# Shaping a nanobody against HPr

The target is the phosphocarrier protein HPr from Bacillales: MKEQSVIVQLESGLHARPASEFVSAAQRFSSKISLQVGDKTVDGKSILGILSLAVAKGTQVVVQADGQDEEEAVRALTSILASAQ

The starting binder is a nanobody: QVQLQQSGGGLVQAGGSLRLSCAASGRTSGPLIMGWFRQAPGKEREFVGGINWIINETTYADSVRGRFTISRDDAKATVYLQMNSLKPEDTAVYYCATGYVFDISTSPEDYDIWGQGTQVTVSS

A model of the two together, with the target as the first chain:
Amino acid sequence: MKEQSVIVQLESGLHARPASEFVSAAQRFSSKISLQVGDKTVDGKSILGILSLAVAKGTQVVVQADGQDEEEAVRALTSILASAQ
Amino acid sequence: QVQLQQSGGGLVQAGGSLRLSCAASGRTSGPLIMGWFRQAPGKEREFVGGINWIINETTYADSVRGRFTISRDDAKATVYLQMNSLKPEDTAVYYCATGYVFDISTSPEDYDIWGQGTQVTVSS
């Protein structure tokens, strides 16, 4: 398992379009993907799970991946969250 | 493991067109971007353009903007570089590459997997 903490730089956080983009990217990996904010952890491949976190710009999140491509998944998904989009 | 197989290329007169292809095999998931680079003899590899697979956005180097177009065919796992209005200075070996970063990068170091290269020669 691999995980990394990142501060969300997306202007709209993980709402609507950025959330769907994150889920689409997460679904490209075979690893189990989880996103943790505080004590809440959700499936990173679930649009409803992601939206339930109500992540805003500046929120610290932990991206977790467990599987064959876990290192690539953590790198790719944190790069989305750190994007200035 | 992803491998990139390039095709297309060749000799063309100035003003002509060529389409390069970059087909991914073994690809199932993962890479977020595809970039095109080129290298002329005695020069460093330079960015030509790229595409983000997630949002389908493209970026081009200023020297090719308006003349080159990147497109994709998801069913064939293939990305194309359509090169129009070719000039002798476009002569180079063209490479496709893919990586795991979200923003399209002009830096070769951000790309993990590279195609074998294809020669494009534009005669005056």
């Amino acid at each position: 398992m691999k995980e990394q903490s990142v501060i969300v730089q997306l202007e709209s956080g993980l709402h609507a379009r950025p959330a769907s983009e994150f889920v689409s990217a997460a679904q490209r990996f075979s690893s189990k993907i989880s996103l943790q904010v505080g004590d809440k952890t959700v499936d990173g491949k679930s649009i409803l799970g992601i939206l339930s976190l109500a992540v805003a710009k500046g929120t610290q999140v932990v991206v977790q991946a467990d599987g064959q491509d876990e290192e690539e998944a953590v790198r790719a998904l944190t790069s989305i969250l750190a994007s200035a989009q | 493991q992803v491998q990139l197989q390039q095709s297309g290329g060749g000799l063309v007169q100035a003003g002509g067109s060529l389409r390069l292809s970059c087909a991914a095999s073994g690809r199932t998931s993962g890479p977020l971007i595809m970039g095109w680079f080129r290298q002329a003899p005695g020069k460093e590899r330079e960015f030509v353009g790229g595409i983000n697979w997630i949002i389908n956005e493209t970026t081009y180097a200023d020297s090719v903007r308006g003349r080159f177009t990147i497109s994709r065919d998801d069913a064939k796992a293939t990305v194309y570089l359509q090169m129009n209005s070719l000039k002798p200075e476009d002569t180079a070996v063209y490479y496709c590459a893919t990586g795991y970063v979200f923003d399209i990068s002009t830096s070769p170091e951000d790309y993990d997997i590279w195609g074998q290269g294809t020669q494009v020669t534009v005669s005056s």

The site centres on two target helices, one carrying E21, A25 and R28, the other E72, R75, A76, S79 and I80, with loop residues F29 and Q85 alongside. The nanobody, numbered sequentially rather than by an antibody scheme, meets this surface with all three CDR loops.

Structures and binding changes alike come from a computer model's assessment of each variant's interface, and nothing is measured. Each round alters the best design so far, called the template, and is compared with it.

## Round 1: S29A, P31L and F102Y

In CDR1, S29 rests against target R28 and hydrogen-bonds to its backbone, while the backbone of P31 also bonds to R28. In CDR3, F102 packs against target I80 and Q85, its backbone bonding to S79. What happens when all three change?

Prediction: The combination is harmful, and the model cannot place the binder with confidence. Alanine lacks serine's hydroxyl and leucine lacks proline's rigidity, but no single substitution can be blamed.

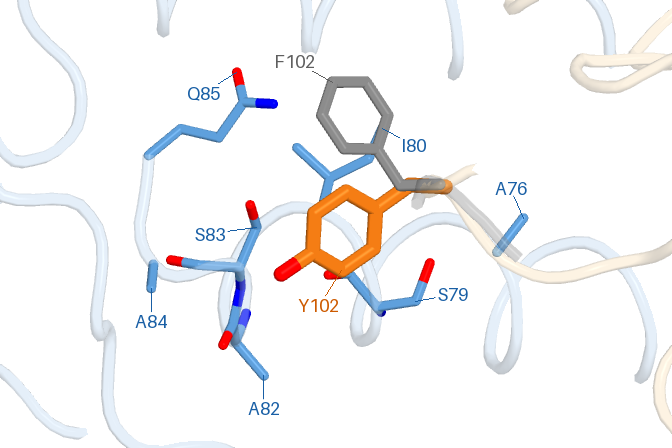
F102Y laid onto the template's pose near target S79, I80 and Q85, with the old side chain gray, the new one orange and target residues blue. Throughout, dashed lines are the polar contacts of just the one model drawn; only those that persist from model to model count as bonds in the text.

## Round 2: F102Y

Binder F102 lies against target I80 and Q85. What does adding a hydroxyl to its ring do?

Prediction: By itself, the substitution is harmful. No reliable pose emerges, so there are no contacts to explain why.

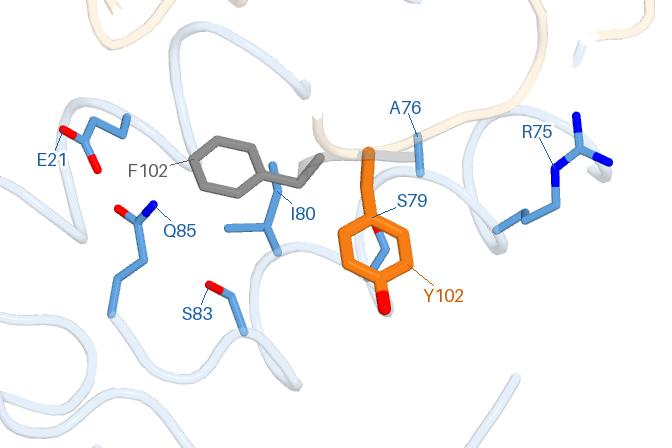
F102Y laid onto the template's pose, with target E21, S79, I80 and Q85.

## Round 3: P31Y

Binder P31 holds target R28 through a backbone hydrogen bond. How does a large aromatic residue fare here?

Prediction: Tyrosine is harmful, leaving the pose uncertain. Losing proline may loosen CDR1 in this template.

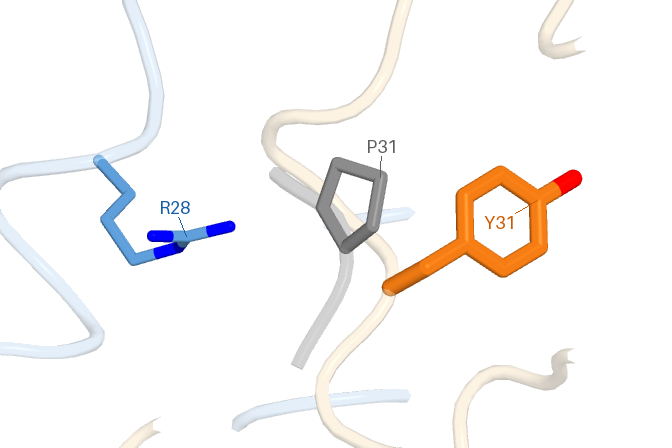
P31Y beside target R28.

## Round 4: V101I

V101, in CDR3, only grazes target S79. Does one more carbon matter?

Prediction: The larger side chain is harmful. The model settles on no convincing pose, and the cause remains unclear.

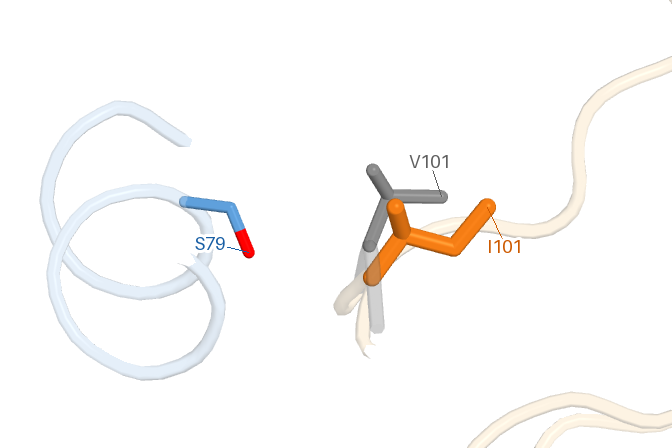
V101I laid onto the template's pose beside target S79.

## Round 5: P31Y, I55S and F102Y

Binder P31 bonds to target R28, I55 in CDR2 packs against target E21, and F102 contacts target S79, I80 and Q85. What comes of two tyrosines and a serine together?

Prediction: The set is strongly helpful and becomes the template. Y31 keeps the backbone bond to R28, while S55 only brushes target R17 and E21. Y102 keeps its backbone bond to S79, packs against E21, S79, I80 and Q85, and hydrogen-bonds to E21 and Q85.

Shrinking residue 55 may let the tyrosine hydroxyl reach E21, giving that carboxylate a polar partner. Each tyrosine alone is predicted to be harmful and I55S is not tested alone, so the credit belongs to the combination.

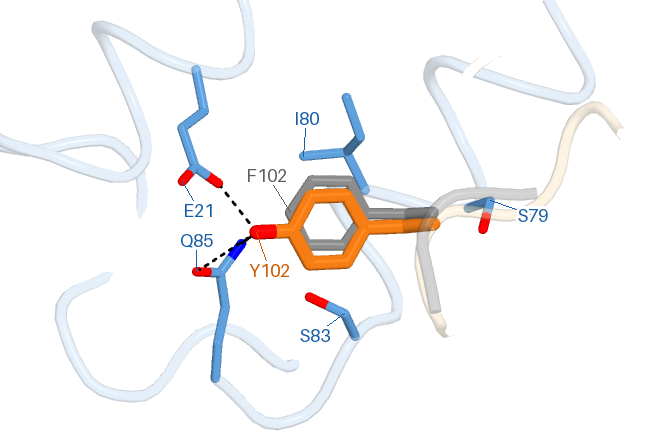
F102Y among target E21, S79, I80, S83 and Q85.

## Round 6: V101I

Binder V101, now next to Y102, still grazes target S79. How does isoleucine fare in this setting?

Prediction: It is harmful. I101 makes no more contact than valine. Binder D103 gains a hydrogen bond to target S83, but W53, Y100 and Y102 lose packing against target R28, A76 and E21, respectively. The extra bulk may shift the neighbouring rings in this template.

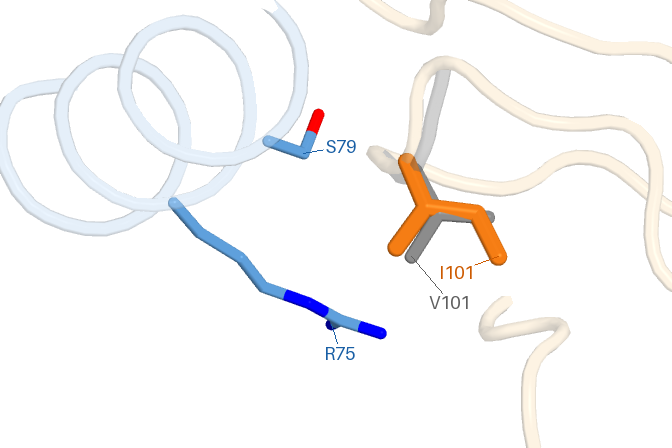
V101I near target R75 and S79.

## Round 7: N56G

N56, in CDR2, has no stable contact with the target. What follows from removing its side chain?

Prediction: Glycine is very harmful, and no dependable pose remains. Its flexibility may unsettle the loop that presents binder W53 and I54.

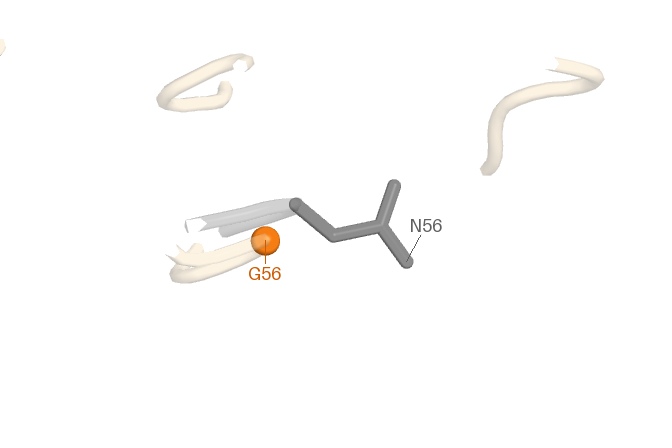
N56G, with no target residue close enough to draw.

## Round 8: G30A

G30, in CDR1, lightly touches target R28 and F29. What does a methyl group do here?

Prediction: This small addition is very harmful. A30 packs against target E72, and binder R27 forms a salt bridge with that same residue. Binder I54 moves from target S24 to R28, W53 loses R28, and Y100 gains a backbone bond to target S79 but loses F29. These shifts suggest that a side chain changes how the binder sits.

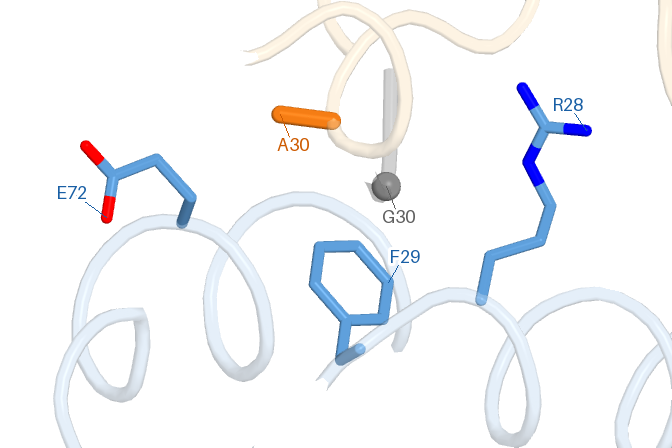
G30A near target R28, F29 and E72.

## Round 9: Y100Q

Y100, in CDR3, packs against target F29, E72, R75 and A76. How does a flexible amide compare with the ring?

Prediction: The exchange is severely harmful. Q100 packs against and hydrogen-bonds to R75 alone. Binder T28 and S29 pick up contacts around target R28, but W53, I54 and Y102 lose packing. Glutamine probably cannot replace the broad surface that tyrosine spreads across this patch.

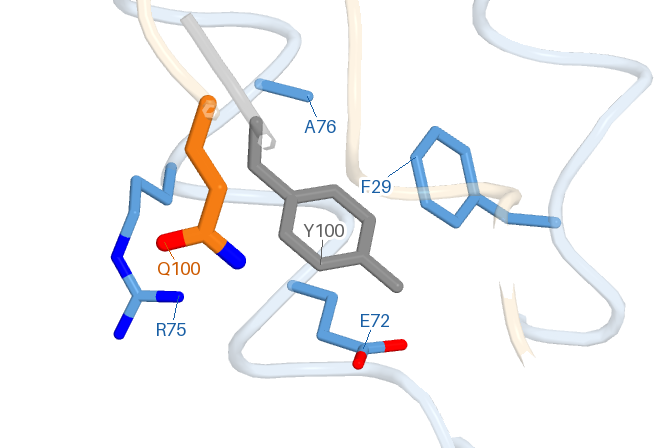
Y100Q with target F29, E72, R75 and A76.

## Round 10: G30Q

Binder G30 makes only glancing contact with target R28 and F29. What about a long, polar side chain?

Prediction: Glutamine is very harmful. It packs against both residues and hydrogen-bonds to target D69 and the R28 backbone, yet binder W53 loses R28, I54 trades target S24 for R28, and Y102 loses its packing on target E21. Since alanine is also predicted to be harmful, the position probably needs glycine's small size or backbone freedom.

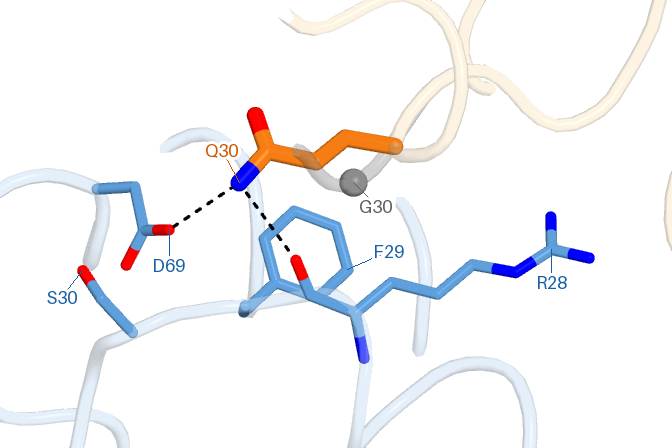
G30Q near target R28, F29 and D69.

## Round 11: W53L

W53, in CDR2, packs against target R28. What changes with a smaller, aliphatic residue?

Prediction: Leucine is harmful. It scarcely reaches R28, binder R72 comes close to that like charge, and Y102 loses its packing on target E21. Tryptophan's flat, electron-rich ring probably suits arginine better.

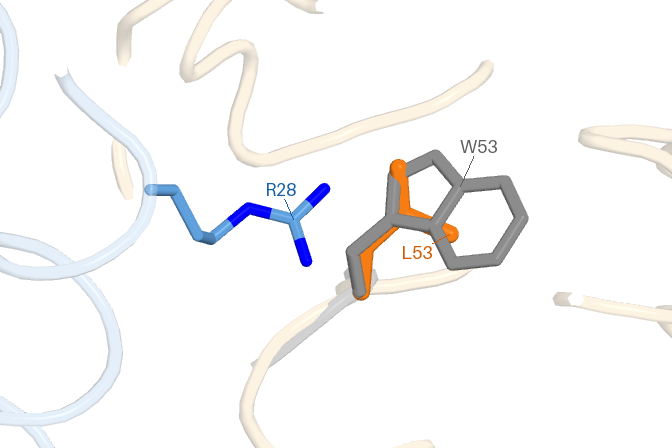
W53L beside target R28.

## Round 12: S55T, V101P and D112E

Binder S55 brushes target R17 and E21, V101 grazes target S79, and D112 in CDR3 forms a salt bridge with target R75. How do these substitutions act together?

Prediction: Jointly they are very harmful, with no trustworthy pose. Threonine adds a branch, proline constrains the backbone, and glutamate extends the charge's reach. Any of these could be responsible.

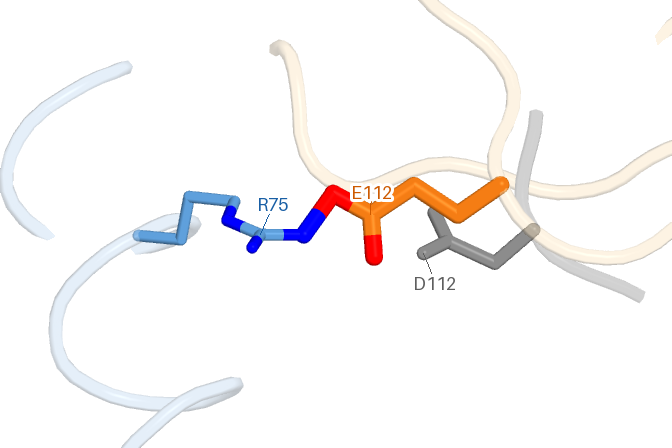
D112E beside target R75.

## Round 13: E57S

E57, in CDR2, makes no lasting target contact. Does swapping its charge for a small hydroxyl matter?

Prediction: Serine is helpful, and this variant becomes the template. S57 has no stable contact either, and binder I54 loses its packing on target S24, so contacts do not explain the gain. Less negative charge on the loop that faces target E21 is one possible reason.

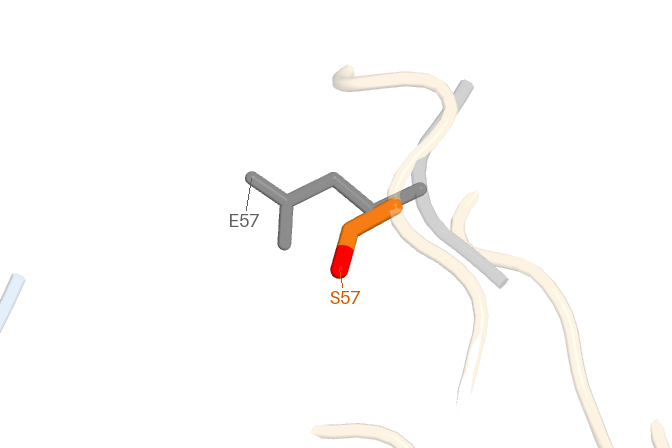
E57S, with no target residue close enough to draw.

## Round 14: N56G, V101I and P108A

Neither binder N56 nor P108, in CDR3, touches the target consistently, and V101 only skims target S79. What does changing all three do?

Prediction: The trio is harmful. G56 and A108 make no stable contact, and I101 still skims S79. Binder S29, L32 and D103 gain contacts, but W53 loses target R28 and Y100 loses target F29 and A76. Looser loops may be the cause, though the individual effects cannot be separated here.

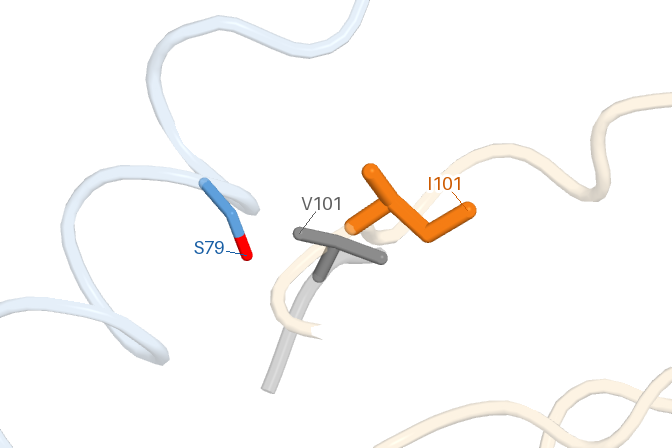
V101I beside target S79.

## Round 15: N56G

Binder N56, now beside S57, still has no persistent target contact. What does glycine alone do in this template?

Prediction: The substitution is very harmful. G56 makes no stable contact, while binder D103 bonds to target S83 and Y102 loses its packing on target E21. As in round 7, asparagine may matter by supporting the shape of CDR2.

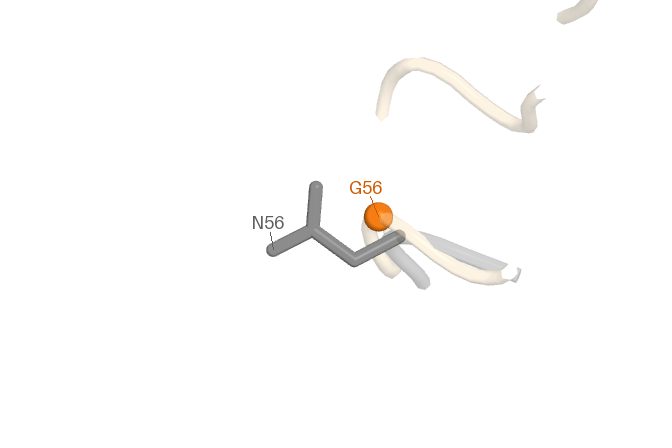
N56G, with no target residue near enough to show.

## Round 16: V101I

Binder V101 lightly touches target S79. What does isoleucine alone do in the template carrying S57?

Prediction: Here it is harmless but brings no real gain, so the template stays. I101 still just grazes S79. Binder S29, L32 and I54 gain packing on target F29, R28 and S24, respectively, while W53 loses R28, Y100 loses F29 and Y102 loses its backbone bond to S79. The changes may roughly cancel, and the substitution's effect evidently depends on the surrounding sequence.

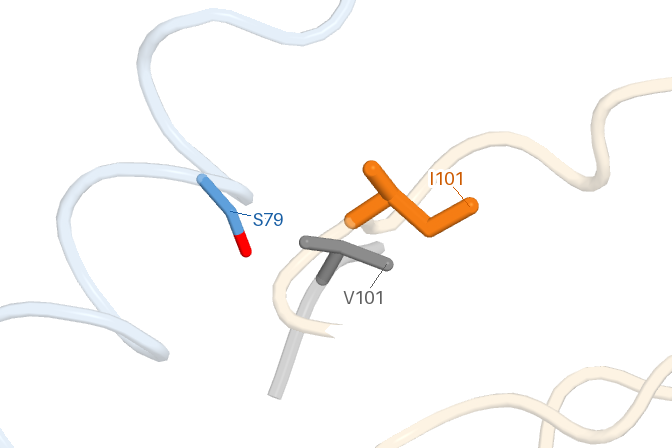
V101I next to target S79.

## The best design

The best design comes from round 13 and carries P31Y, I55S, E57S and F102Y: QVQLQQSGGGLVQAGGSLRLSCAASGRTSGYLIMGWFRQAPGKEREFVGGINWISNSTTYADSVRGRFTISRDDAKATVYLQMNSLKPEDTAVYYCATGYVYDISTSPEDYDIWGQGTQVTVSS

It is predicted to bind much better than the starting nanobody, with moderate confidence in the modelled interface.

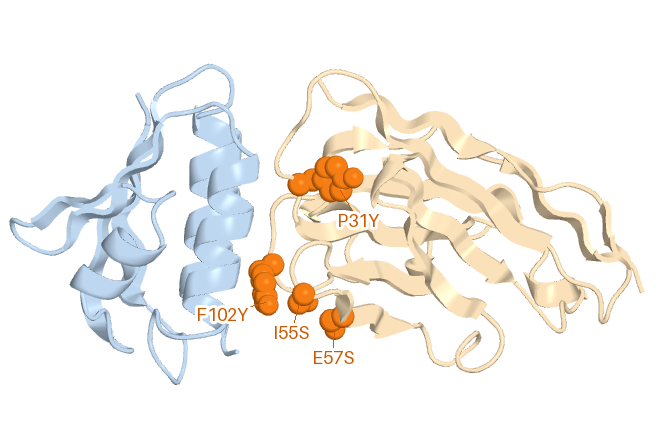
The whole final complex, with the target pale blue, the binder pale orange and side chains that differ from the start as orange spheres.

## What this target wants

The predictions favor aromatic residues at three binder positions. Y100 covers target F29, E72, R75 and A76. W53 lies against target R28. Y102 packs against target I80 and hydrogen-bonds to E21 and Q85, although its predicted benefit appears only together with Y31 and S55.

Around these rings, the best design places nonpolar L32 on target A76 and I80, and I54 on target E21 and A25. Binder D112 pairs its negative charge with target R75, the Y31 backbone bonds to target R28, and binder R27 hydrogen-bonds to target Q68. Among binder positions with little or no contact, the predictions favor glycine at 30, asparagine at 56 and serine over glutamate at 57, with no advantage in enlarging V101.

They argue against a side chain at binder position 30, glycine at 56, and giving up the rings at 53 or 100. They also caution against trusting a new hydrogen bond on its own, since several variants gain one, lose aromatic packing elsewhere, and are predicted to bind less well.